# Tuning a helical minibinder against PhoB

PhoB is the response regulator that controls the phosphate starvation response in many bacteria.

Target sequence: MIYVLEDDRNIRDLVVYSLNSVGLNARGFELPSEFRKAVENELPELVLLDIMLPEEDGVAVLRRLRGREVTRDIPVIMLTALGDEFDKVRGLDAGADDYVSKPFGMMELLARVRARLRRRSEPVPLLSRMGPLELDRERHEVRVNGSPVALTRKEYELLRLLMDHPRAAFDRDQLLERVWGYDYAGETRTVDVHVRTLRQKLGEAASCIETVRGVGYRLAAEWSPGGLRHEDGPSPEQKRTDTDTSGGRPAGA

Starting binder, 87 residues: SPEEEYRRLYRELERYTSESNRKFIRMIDDYNEAVAQSPGGENAEEIERMAEEIEEFAEDFMAKSAEMKEEVERALRRMRRQRRRNQ

The site centres on PhoB's Pro103–Phe104–Gly105 loop and the helical Met106, Met107 and Glu108 that follow. A target helix bearing Leu14, Tyr17, Ser18 and Ser21 flanks it, and Leu82, Gly83 and an acidic patch around Asp171 extend the surface. The binder covers it with two helices.

All structures and binding changes here are computed, not measured. Each variant is built on the working design, the best so far, and mutations always refer to the binder.

## 1. Ser65→Ile

Ser65, on the second helix, has no steady contact with PhoB. The binder with Ser65→Ile is predicted to be a stronger hit than the starting design, and becomes the working design. Ile65 packs against target Glu108, so the larger nonpolar side chain probably fills space beside that glutamate's carbon stem.

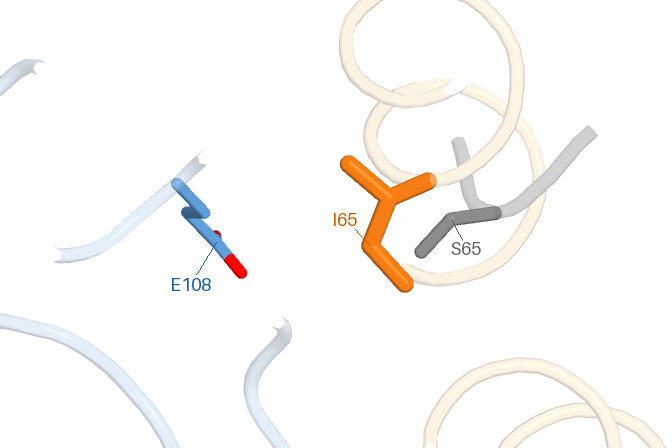
Ser65→Ile beside target Glu108, with the old side chain gray, the new one orange and target residues blue. The close-ups each come from a single predicted structure, whose polar contacts are dashed; the description keeps to bonds found in a majority of the models.

## 2. Tyr10→Leu + Ala58→Phe

Tyr10, on the first helix, rests on target Pro103, while Ala58, on the second, touches target Met107. The prediction is a worse binder, so neither mutation stays. Phe58 keeps Met107 and reaches target Ala111, but Leu10 only grazes PhoB's Leu82 and Pro103. Aromatic rings stack well on proline, and losing that may outweigh the added contact, though either mutation could be responsible.

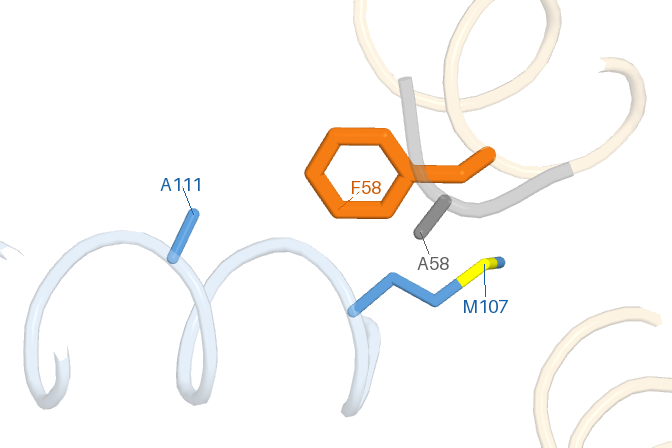
Ala58→Phe with target Met107 and Ala111.

## 3. Thr17→Ile + Glu70→Arg

Thr17, on the first helix, lies against target Pro103 and Phe104; Glu70, on the second, has no steady partner. Against the working design, this pair is predicted to leave binding about the same, and it is not kept. Ile17 covers the same residues and Arg70 finds no partner either. The binder's Asn21 loses its hydrogen bond to the Phe104 backbone, which might cancel any benefit of a more hydrophobic residue 17.

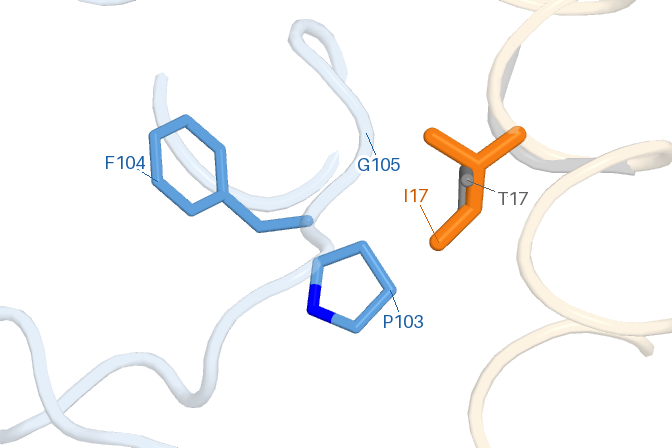
Thr17→Ile beside target Pro103, Phe104 and Gly105.

## 4. Ile65→Arg

Ile65 packs against target Glu108. The binder with Ile65→Arg is a far weaker predicted hit, so isoleucine stays. No reliable bound arrangement emerges. Arginine beside a glutamate suggests a salt bridge, but its length and charge may be hard to accommodate here, especially with the binder's Lys69 already pairing with Glu108 in the starting complex.

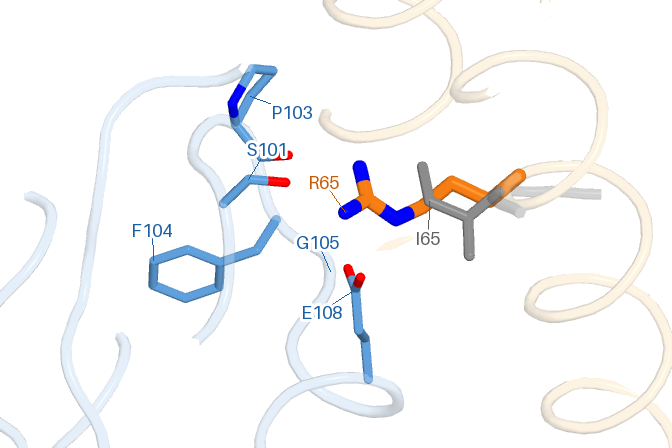
Ile65→Arg laid onto the earlier design's pose, near target Ser101, Pro103 and Glu108.

## 5. Phe61→Trp + Arg77→Tyr

Both sit on the second helix. Phe61 covers target Gly105 and Met107; Arg77, which meets the acidic patch in the starting complex, has no steady contact in the working design. The modelled result is a much worse binder, and both are dropped. Trp61 holds no contact, Tyr77 merely brushes target Tyr182, and the binder's Asn21 stops packing on Gly105. Tryptophan may be too bulky here, although removing a positive charge near the acidic patch could also hurt.

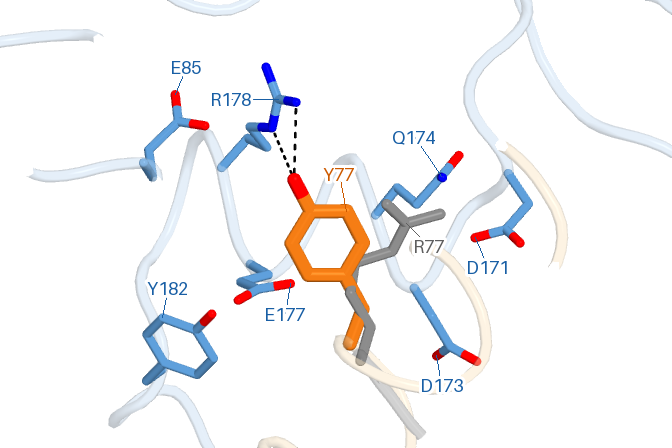
Arg77→Tyr near target Asp171, Asp173, Glu177 and Tyr182.

## 6. Glu70→Ile

Glu70 makes no lasting contact with the target. Against the working design, Glu70→Ile is predicted to give a poorer binder, so glutamate remains. Ile70 only skims PhoB's Asp171 and Gln174, polar neighbours that offer a hydrophobic side chain little. The binder's Arg74 gains a salt bridge to Asp171 while its Asn21 loses target Leu14, so the contacts alone don't settle the cause.

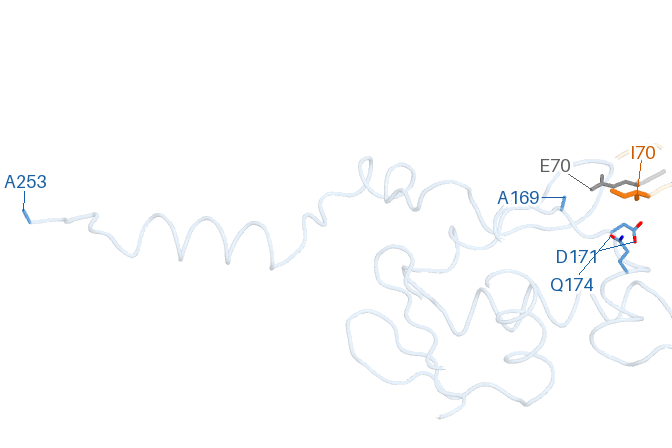
Glu70→Ile near target Asp171 and Gln174.

## 7. Ile28→Glu

Ile28, on the first helix, touches target Ser21. The binder with Ile28→Glu is a comparable hit in the prediction, and the working design stands. Glu28 packs against target Val22 instead. The position is probably exposed enough for the carbon stem to make contact while the charge stays in water.

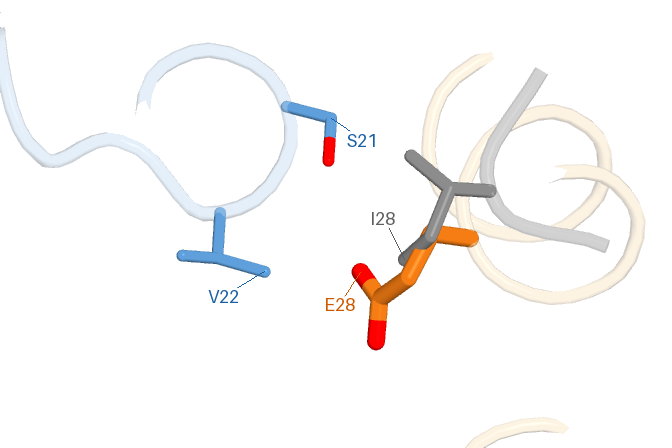
Ile28→Glu with target Ser21 and Val22.

## 8. Phe61→Ile + Ala66→Val

Phe61 lies over target Gly105 and Met107, while Ala66, further along the same helix, has no steady contact. This computes as a worse binder and is set aside. Neither new side chain engages PhoB, and the binder's Asn21 loses target Leu14. Both replacements are β-branched, a shape that is less comfortable in helices and may contribute to the drop.

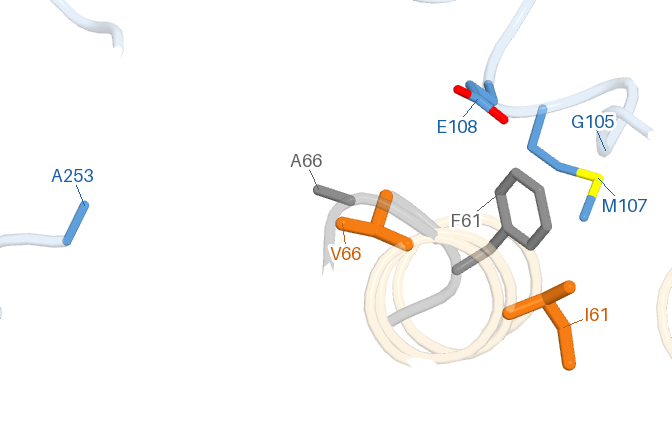
Phe61→Ile + Ala66→Val, with target Gly105, Met107 and Glu108.

## 9. Asp29→Leu + Glu70→Tyr

Asp29, on the first helix, packs against and hydrogen-bonds to target Tyr17; Glu70 has no regular partner. The pair is predicted to leave a far poorer binder than the working design, and is discarded. Leu29 still touches Tyr17 but cannot hydrogen-bond, and the binder's Ile28 loses target Ser21. Tyr70 gains packing and a hydrogen bond with target Asp171. Losing the Asp29 bond is a plausible cause, but replacing Glu70 may also cost something, as it does with isoleucine.

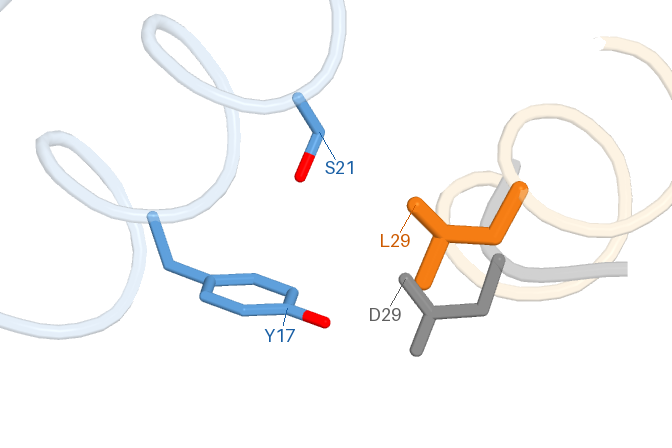
Asp29→Leu beside target Tyr17 and Ser21.

## 10. Tyr10→Phe + Phe24→Trp

On the first helix, Tyr10 rests on target Pro103, and Phe24 sits against target Met106, Met107 and Leu110. The binder with both mutations is predicted to be a stronger hit and becomes the working design. Phe10 keeps the proline contact. Trp24 keeps its predecessor's partners and adds PhoB's Ser18 and Val22, bridging two target helices. Better filling of this hydrophobic hollow is the likely explanation, although neither mutation is tested alone.

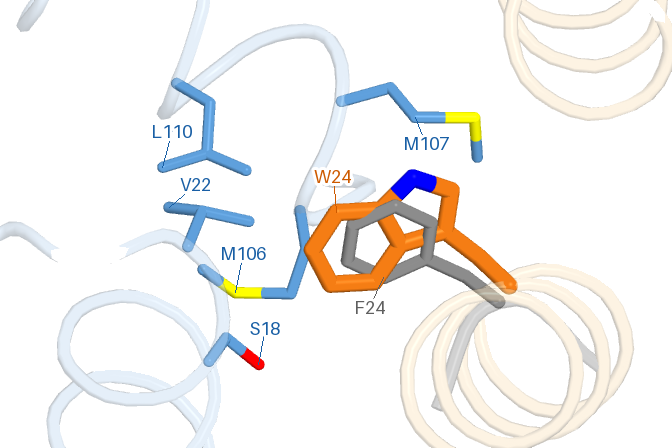
Phe24→Trp among target Ser18, Val22, Met106, Met107 and Leu110.

## 11. Glu14→Asp + Ser20→Phe

On the first helix, Glu14 lightly touches target Pro103 and Ser20 grazes target Met107. The prediction is a worse binder, so both are left behind. Asp14 remains marginal. Phe20 packs onto PhoB's Gly105 and Met107, but the binder's Phe57 and Phe61 both lose Met107. The new ring seems to compete with existing contacts, and aspartate's lower helix propensity may add a cost.

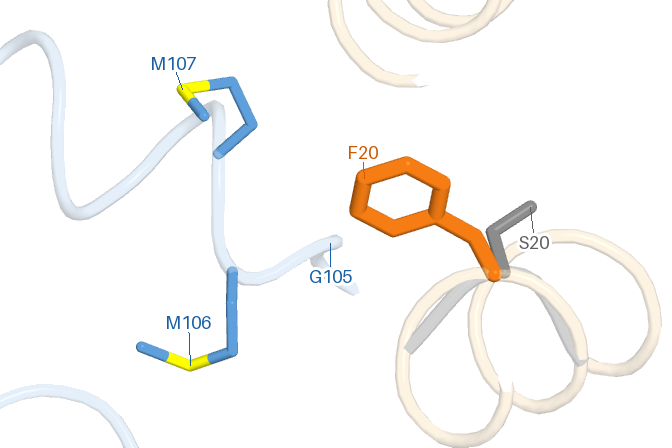
Ser20→Phe with target Gly105, Met106 and Met107, the old binder laid onto the new pose.

## 12. Asn21→Trp + Trp24→Tyr

Asn21, on the first helix, hydrogen-bonds to the backbone of target Phe104 and Met106 and packs on Gly105 and Met106. Trp24 fills the neighbouring hollow. Against the working design, the pair is predicted to give a far poorer binder, and is rejected. The complex has no dependable pose. Tryptophan cannot reproduce the small amide's hydrogen bonding, and tyrosine brings a hydroxyl into a mostly nonpolar space; either could be disruptive.

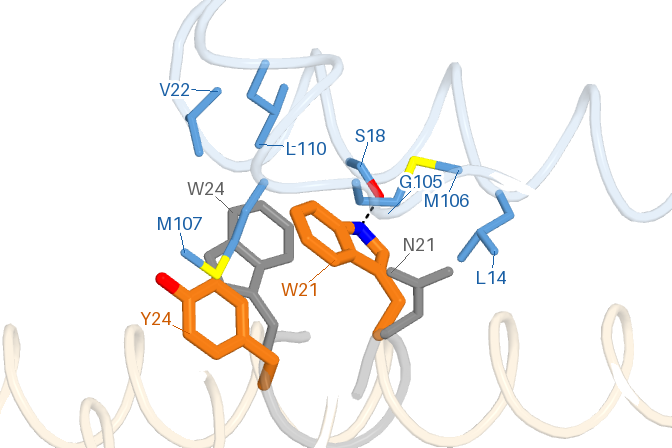
Asn21→Trp + Trp24→Tyr with target Gly105, Met106, Met107 and Leu110.

## 13. Glu14→Lys + Glu73→Phe

Glu14 just brushes target Pro103, and Glu73, on the second helix, lies against target Leu82. The binder with these mutations is a weaker predicted hit, so both glutamates stay. Lys14 packs on Pro103, while Phe73 contacts PhoB's Glu177 and Tyr182 in place of Leu82. The binder's Lys69 also loses Leu82, suggesting that the new contacts don't repay the loosened hold there.

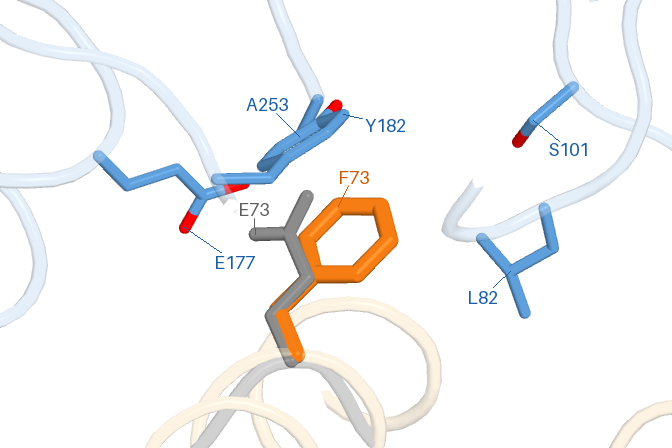
Glu73→Phe with target Leu82, Glu177 and Tyr182, the old binder laid onto the new pose.

## 14. Thr17→Ile + Ile25→Leu

Thr17 touches target Pro103 and Phe104, and Ile25, two turns along, touches target Leu14 and Tyr17. In the model this is a roughly neutral change, and it is not adopted. Ile17 keeps the same partners, while Leu25 keeps Tyr17 and trades Leu14 for Ser18. The binder's Asn21 again loses its bond to the Phe104 backbone. Small gains and losses may simply balance.

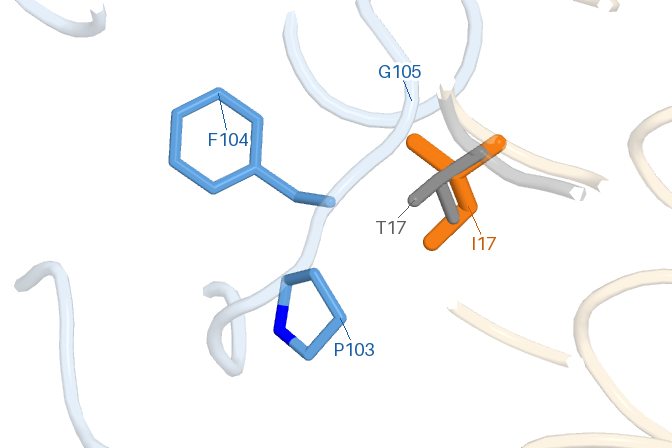
Thr17→Ile against target Pro103, Phe104 and Gly105.

## 15. Ile28→Val + Met62→Ile

Ile28 now contacts target Ser21 and Val22, and Met62, on the second helix, contacts target Glu108. The pair is predicted to leave a poorer binder than the working design and is dropped. The shorter Val28 retains only Ser21. Ile62 adds target Met107, but the binder's Ile65 comes off Glu108. Since position 28 tolerates glutamate, the cost may lie in its reduced reach or in the stiffer side chain at 62.

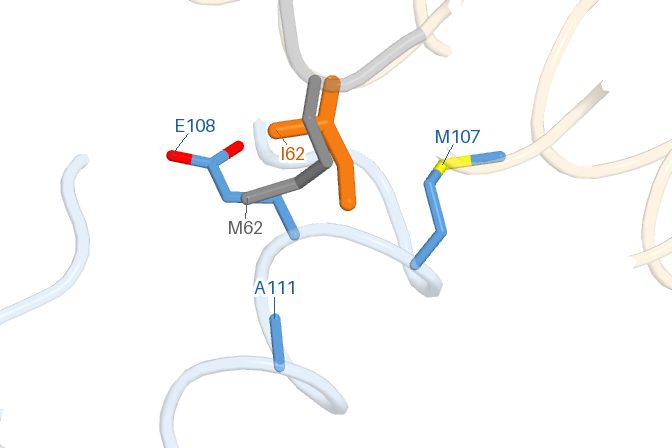
Met62→Ile with target Met107, Glu108 and Ala111, the old binder laid onto the new pose.

## 16. Trp24→Leu + Asp29→Trp

Trp24 spans the hollow from target Ser18 and Val22 to Met106, Met107 and Leu110, while Asp29 hydrogen-bonds to target Tyr17. The binder with both replaced is predicted to be a far weaker hit, so the working design holds. No convincing docked structure results. Leucine probably underfills the hollow, and tryptophan replaces a compact hydrogen-bond acceptor with a bulky ring, but their effects can't be separated.

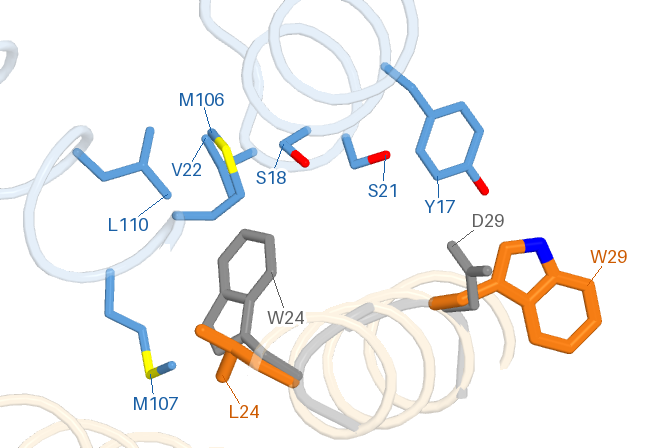
Trp24→Leu + Asp29→Trp laid onto the earlier design's pose, near target Tyr17, Val22, Met106 and Leu110.

## 17. Thr17→Ile + Phe61→Ala

Thr17 lies on target Pro103 and Phe104, and Phe61 on target Gly105 and Met107. The prediction is a better binder, and this becomes the working design. Ile17 keeps both partners and Ala61 still touches Met107. The binder's Arg74 and Arg77 gain salt bridges to PhoB's Asp171 and Glu177, respectively, while its Phe57 loses Met107 and its Ile65 loses Glu108.

A small, helix-friendly residue at 61 may let the second helix settle differently, which would fit the poorer variants containing Trp61 or Ile61. Ile17 appears in two neutral pairs, but neither mutation is isolated, and they may work together.

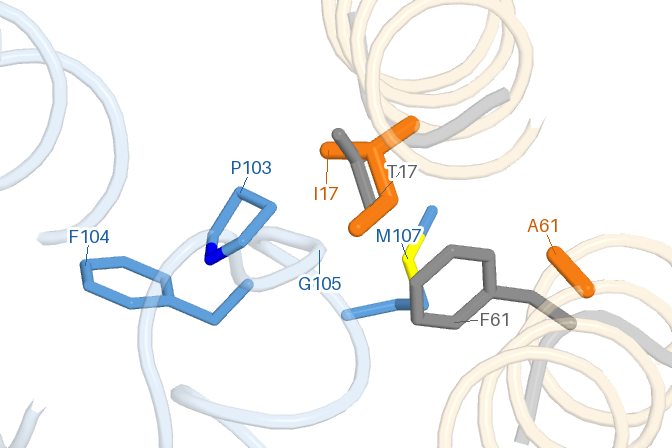
Thr17→Ile + Phe61→Ala with target Pro103, Phe104, Gly105 and Met107, the old binder laid onto the new pose.

## The final design and what PhoB favors

The best design is variant 17, carrying Tyr10→Phe + Thr17→Ile + Phe24→Trp + Phe61→Ala + Ser65→Ile. It is predicted to bind far better than the starting design, with a confidently modelled interface.

Final sequence: SPEEEYRRLFRELERYISESNRKWIRMIDDYNEAVAQSPGGENAEEIERMAEEIEEFAEDAMAKIAEMKEEVERALRRMRRQRRRNQ

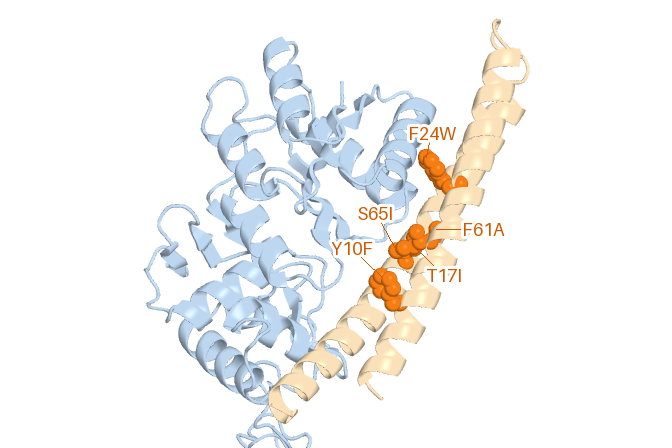
The final complex, with the target pale blue, the binder pale orange and the side chains that differ from the start as orange spheres.

On the binder's first helix, the predictions favor an aromatic ring at 10 and a β-branched residue at 17 over target Pro103, and a large aromatic, best seen with tryptophan, at 24 in the hollow by target Met106 and Leu110. Polar anchors accompany this packing: Asn21 to the backbone of PhoB's Phe104 and Met106, and Asp29 to PhoB's Tyr17. Every variant replacing either fares far worse in the model, though always with a second mutation.

On the second helix, the predictions favor small residues at 58 and 61 beside target Met107, and isoleucine at 65, even though its direct contact is absent at the end. The binder's Lys69 ties together target Ser101, Pro103 and Glu108, and its Arg74, Arg77 and Arg81 meet the acidic patch. Of these, only Arg77 is ever mutated, so their role is inferred mainly from the structure.

The predictions argue against arginine at 65 and isoleucine at 70 and, less directly, against extra bulk around target Met107. Above all, they favor added contacts that leave the central packing and hydrogen bonds intact, since several variants gain a new partner and still come out behind.